# Fitting an antibody Fv to a DUF6970 domain

The site on this bacterial DUF6970 domain-containing protein poses a mixed chemical problem. Its loops and a short helical stretch interleave acidic and basic side chains with exposed backbone and small nonpolar patches. A binder must complement both kinds of charge while repaying the cost of displacing water from them.

Target sequence: MDEKIQKHMQAEAQNPRIRILSYQYRGQTVYYETAGCCDQFTTLYDAKGNVLCAPDGGLTGRGDGKCPDFDKNRTAEKLVWEDQR

Starting Fv: VH: QVQLQQSGAELMKPGASVKISCKATGYTFTSYVIEWVKQRPGHGLEWIGEIHPSKGRIHYNEKFKGKATFTADKSSNTAYMQLSSLTSEDSAVYYCARSDSRRKNLFEYWGQGTSVTVSS VL: DIKMTQSPSSMYASLGERVTITCKASQDIYWWINWFQQKPGKSPKTLIYRADDLADGVPSRFSGSGSGQDYSLTISSLEYEDMGIYYCLQDLKLPLTFGSGTKLEIK

All structures and effects on binding here are computed predictions, not measurements. Binder residues are labelled VH or VL, and numbering runs sequentially along each chain. Each variant is built from and compared with the reference, the best design so far.

## 1. VL Y30→L

VL Y30 rests against target P68 and D69. With leucine here, the binder is predicted to underperform the reference by a wide margin. No reliable complex emerges. Aromatic rings often stack well on proline, and a branched side chain may be a poor substitute.

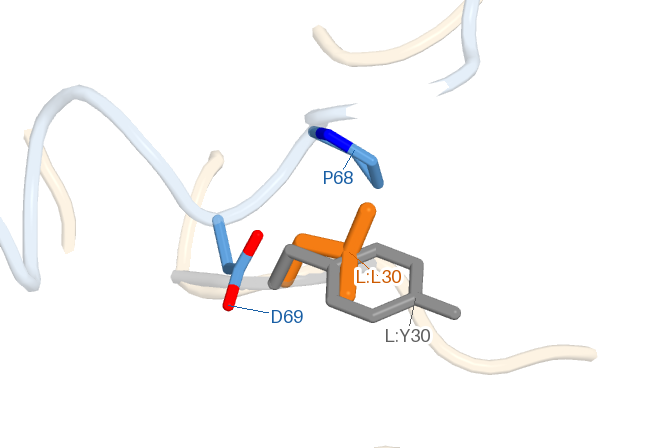
VL Y30→L is overlaid on the reference pose near target P68 and D69, with the old side chain gray, the new one orange and target residues blue. These views use one predicted model apiece and draw its polar contacts as dashes; a bond that most other predictions lack is treated as absent in the text.

## 2. VH R102→I with VL Y30→F, D53→N and L92→I

VH R102 contacts target C38, VL Y30 covers target P68 and D69, VL D53 pairs with target K72, and VL L92 grazes target R62 and P68. Together, the changes push predicted binding sharply downward. The binder's placement becomes uncertain, and no single change can be blamed.

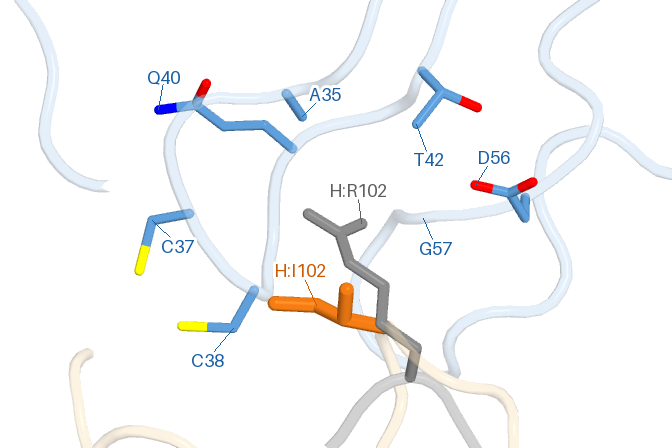
VH R102→I is shown with target residues including C37, C38 and D56.

## 3. VL D91→N

VL D91 holds target R62 through a salt bridge and a hydrogen bond from its own backbone. If we introduce asparagine, we see looser modelled binding.

VL N91 only brushes the arginine, the binder shifts, and VH R103 loses its hold on target T60 and R62, though other VH contacts form. Since asparagine keeps aspartate's shape, the missing charge is the likely cause.

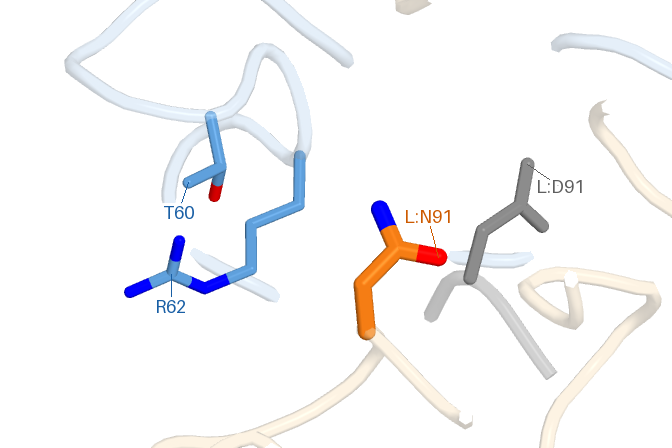
VL D91→N is shown beside target T60 and R62.

## 4. VL D52→A

VL D52 forms a salt bridge with target K72. Compared with the reference, the alanine variant shows a large loss of predicted affinity. It has no dependable binding geometry, suggesting that neighbouring VL D53, which pairs with the same lysine, cannot compensate.

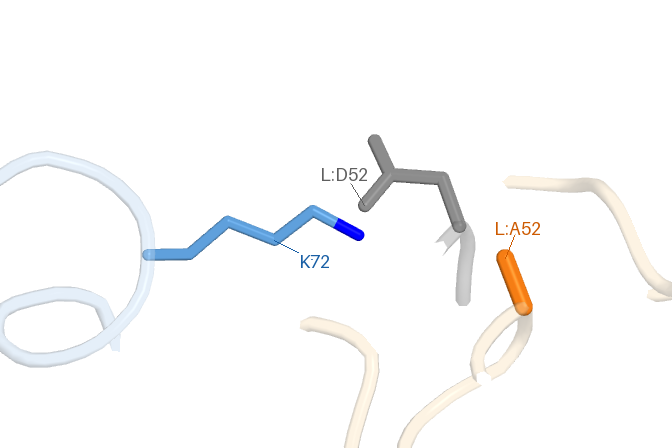
VL D52→A is shown beside target K72.

## 5. VL D91→T

Threonine now replaces the aspartate paired with target R62. This binder is expected to underperform the reference. As with asparagine, contact with the arginine fades, the binder moves, and VH R103 loses its hydrogen bonds. The agreement between these neutral substitutes suggests that target R62 needs an acidic partner.

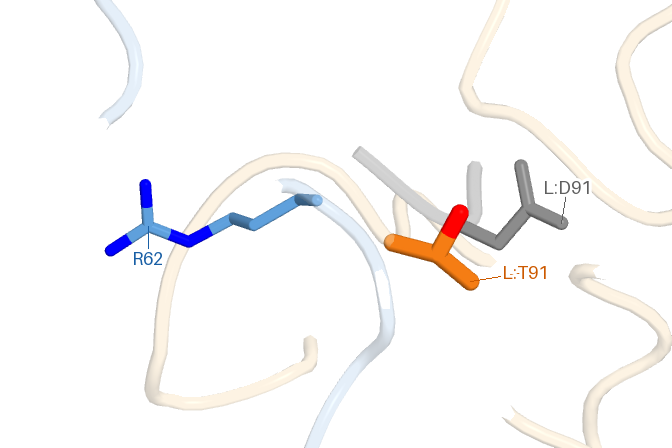
VL D91→T is shown beside target R62.

## 6. VH R57→Y and R102→V with VL R50→A and L94→M

VH R57 pairs with target D39 and grips target L59, while VH R102 meets target C38. VL R50 engages target D71 and K72, and VL L94 skims target T60. These changes drive computed binding far downward. No bound arrangement is credible, possibly because the salt bridges to target D39 and D71 are removed together.

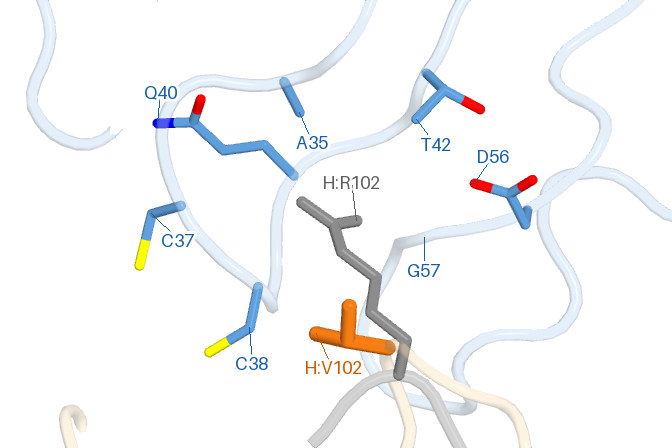
VH R102→V is shown with target residues including C37, C38 and D56.

## 7. VH S54→Y, H59→I, S101→M and R102→V

VH S54 has no lasting contact, and VH H59 lies against target L59. VH R102 contacts target C38, which VH S101 only grazes. If we make these changes, we see tighter predicted binding, and the variant becomes the reference.

VH Y54 reaches target C37, VH I59 meets target T60, and VH M101 lies across target G61 and R62, while VH V102 makes no stable contact. The binder shifts, releasing the hydrogen bonds of VH R103. VH E50 takes over the salt bridge to target R62 from VL D91, and VH K104 pairs with target D56. Added nonpolar contact and rearranged charge pairs probably both help, but the credit belongs to the set.

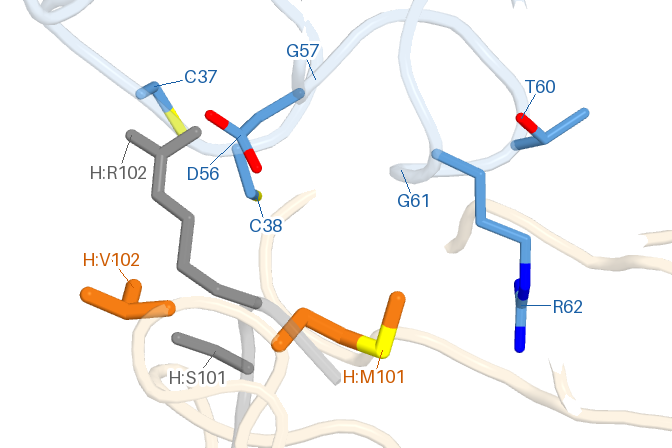
VH R102→V and S101→M are shown with target residues including C38, G61 and R62.

## 8. VL W32→Y

VL W32 hydrogen-bonds to the backbone of target P68 and leans on target D71. Relative to the new reference, the tyrosine variant loses predicted affinity. Only a faint contact with target P68 remains, so the smaller ring apparently cannot reproduce the indole's combination of surface and donor position.

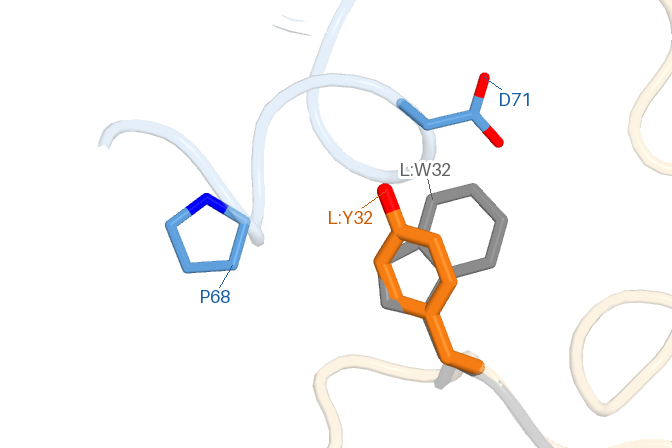
VL W32→Y is shown beside target P68 and D71.

## 9. VL Y30→S

VL Y30 still covers target P68 and D69. The serine variant is predicted to fall far short of the reference, and it cannot be placed reliably. A hydroxyl without the ring seems no more adequate than leucine's nonpolar bulk.

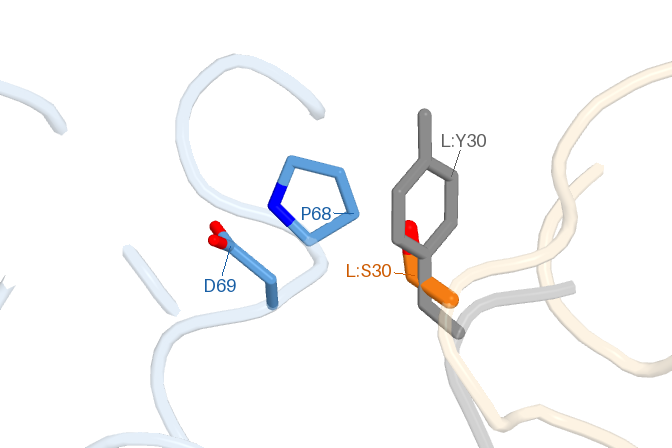
VL Y30→S is shown beside target P68 and D69.

## 10. VH I34→M, R57→V and I59→H with VL W31→G

VH I34 has no regular target partner. VH R57 holds target D39 and L59, VH I59 touches target T60, and VL W31 lies against target K72. The combination sends modelled binding steeply downward.

VH V57 and VL G31 scarcely reach the target, and VH M34 stays uninvolved. VH H59 hydrogen-bonds to target D39 and the backbone of target L59, while target R62 returns from VH E50 to VL D91. These gains probably cannot repay the loss of the large arginine and tryptophan side chains.

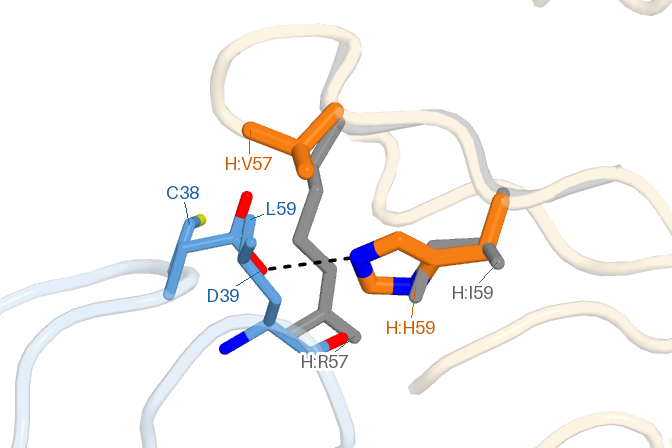
VH R57→V and I59→H are shown near target C38, D39 and L59, with the old binder overlaid on the new pose.

## 11. VH K55→Q with VL Y30→E, D91→L and L96→Y

VH K55 lightly touches target D39, VL Y30 covers target P68 and D69, and VL D91 and L96 brush target R62. With these replacements, we see much looser predicted binding. The geometry is unresolved. Putting an acid in place of the ring beside target D69 is a plausible contributor, though it is not tested alone.

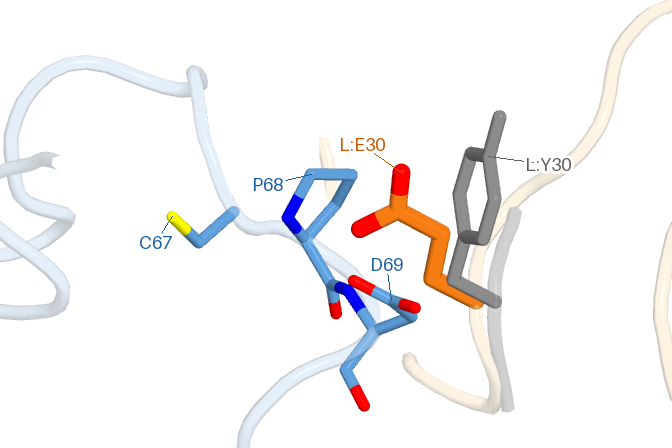
VL Y30→E is overlaid on the reference pose near target C67, P68 and D69.

## 12. VH R57→I with VL W31→Y, D53→L and L92→I

VH R57 engages target D39 and L59, VL W31 and D53 meet target K72, and VL L92 skims target R62 and P68. Against the reference, this variant shows a loss of computed affinity.

VH I57 keeps only nonpolar contact with target L59, VL L53 gives up the salt bridge, VL Y31 touches target D69 and K72, and VL I92 remains peripheral. Salt bridges arise from VH K55 to target D39 and from VL R50 to target D71, but apparently do not offset the losses.

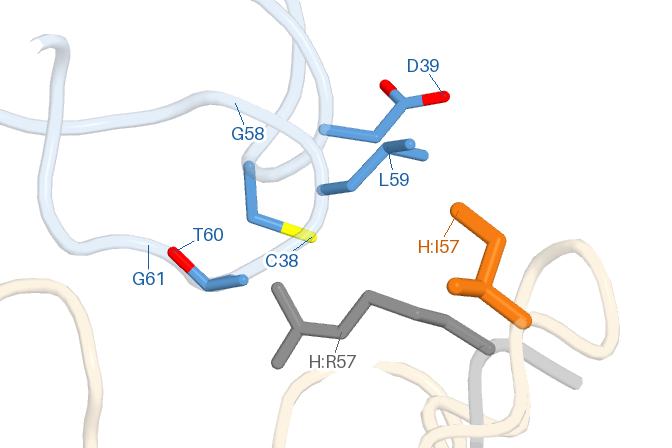
VH R57→I is shown with target residues including D39 and L59.

## 13. VH K104→V

VH K104 forms a salt bridge with target D56. The binder carrying valine is predicted to underperform the reference. Valine finds no lasting partner, and VH E50, I59 and M101 also lose contacts, so the lysine may help seat the surrounding VH surface.

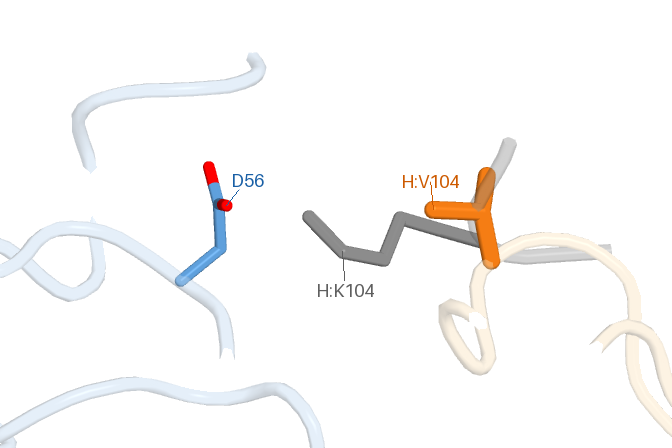
VH K104→V is shown beside target D56.

## 14. VH E50→D and Y54→W with VL D53→E and L94→I

VH E50 pairs with target R62, VH Y54 touches target C37, VL D53 pairs with target K72, and VL L94 contacts target T60 and R62. These changes push expected binding downward.

VH W54 spreads over target C37 and C38, but VH D50 and VL I94 lose target R62. VL E53 keeps its salt bridge while approaching the like charge of target D71. The results suggest that an acid's length matters as well as its charge.

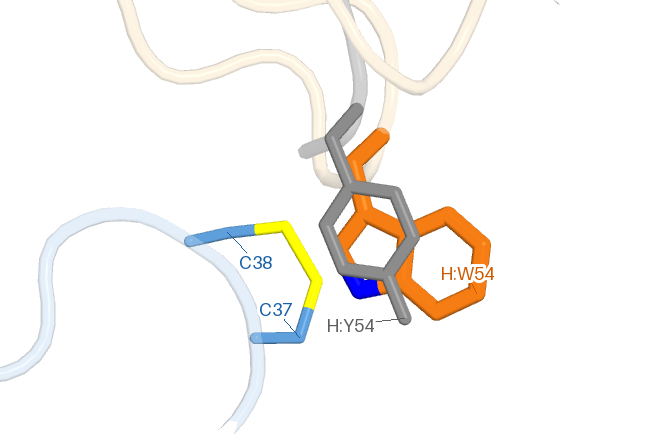
VH Y54→W is shown beside target C37 and C38.

## 15. VL L94→P

VL L94 sits against target T60 and R62. If we introduce proline, we see tighter modelled binding, and this variant becomes the reference. VL P94 retains contact with target R62, and the backbone of VL D91 regains its hydrogen bond to that arginine. Proline may steady the loop in a suitable shape.

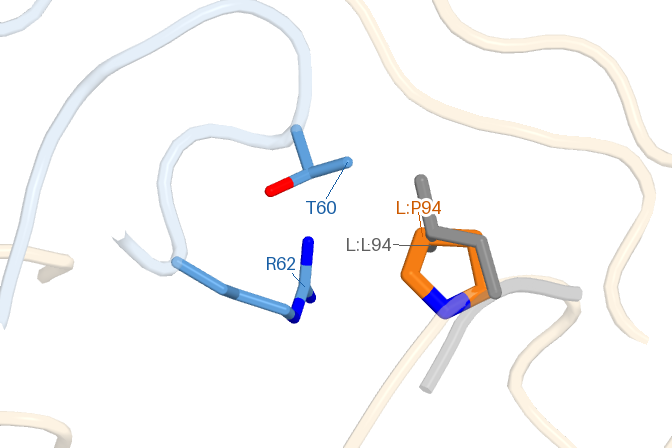
VL L94→P is shown beside target T60 and R62.

## 16. VH M101→Q

VH M101 lies across target G61 and R62. The glutamine variant shows essentially no change in predicted affinity, and the reference keeps methionine. Glutamine only skims this loop, and VL P94 loses its contact with target R62. The thinner contacts do not explain the level outcome.

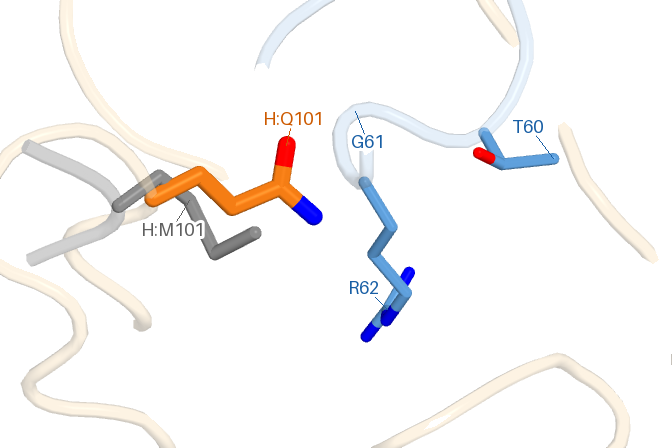
VH M101→Q is shown beside target T60, G61 and R62.

## 17. VH I59→N with VL W32→M, R50→T and L96→Y

VH I59 touches target T60, VL W32 engages target P68 and D71, the VL R50 backbone bonds to target K72, and VL L96 grazes target R62. This binder is predicted to trail far behind the reference. No trustworthy complex results. Losing the indole may contribute, as variant 8 suggests, but the effects cannot be separated.

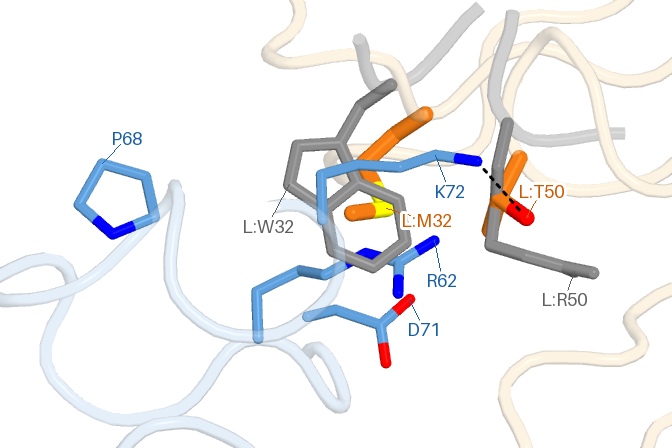
VL W32→M and R50→T are shown with target R62, P68, D71 and K72.

## 18. VL W31→G

VL W31 covers target K72 and N73 in the helix. Glycine pushes predicted binding sharply downward. Only slight contact with target K72 survives, which suggests that the broad side chain matters and that its removal also hurt variant 10.

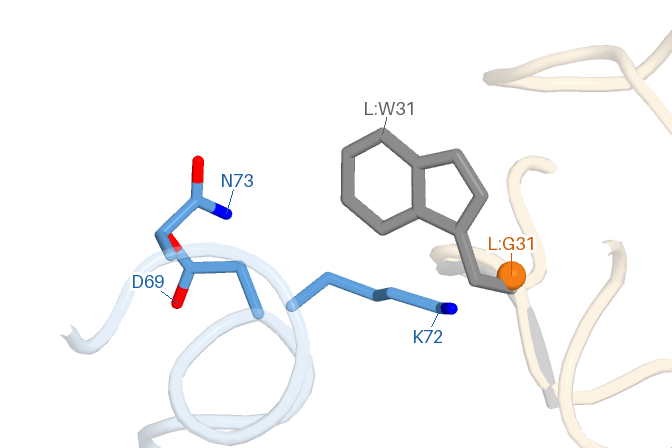
VL W31→G is shown beside target D69, K72 and N73.

## What this target asks of a binder

The best design is variant 15, carrying VH S54→Y, H59→I, S101→M and R102→V with VL L94→P. It is predicted to bind better than the starting Fv, with moderate confidence in the modelled interface.

Final Fv: VH: QVQLQQSGAELMKPGASVKISCKATGYTFTSYVIEWVKQRPGHGLEWIGEIHPYKGRIIYNEKFKGKATFTADKSSNTAYMQLSSLTSEDSAVYYCARSDMVRKNLFEYWGQGTSVTVSS VL: DIKMTQSPSSMYASLGERVTITCKASQDIYWWINWFQQKPGKSPKTLIYRADDLADGVPSRFSGSGSGQDYSLTISSLEYEDMGIYYCLQDLKPPLTFGSGTKLEIK

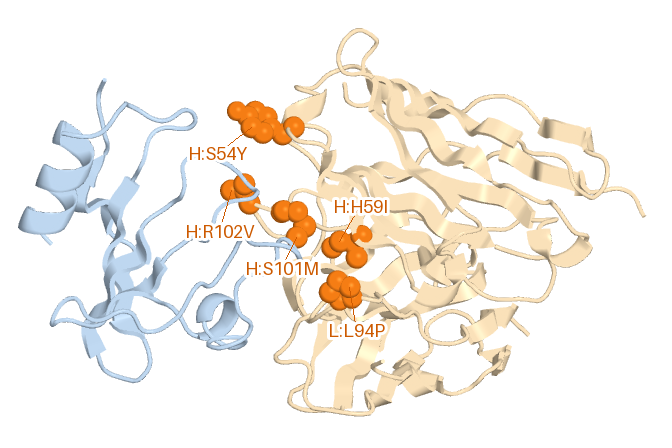
The final complex shows the target in pale blue, the binder in pale orange and the side chains that differ from the start as orange spheres.

Along target P68 to N73, the predictions favor the aromatic side chains of VL Y30, W31 and W32, with acidic VL D52 facing target K72. Around target R62, they favor VL P94 and nearby acid, supplied by VL D91 in the starting design and VH E50 in the final one. They also favor basic VH K104 opposite target D56.

Support for VH E50, for basic VH R57 at target D39, and for VH Y54 and I59 against the target's cysteines and T60 comes only from combined changes. VH position 101 accepts methionine or glutamine. The predictions argue against shrinking the VL aromatics, neutralizing the paired charges, or assuming that a chemically similar side chain will have the same reach.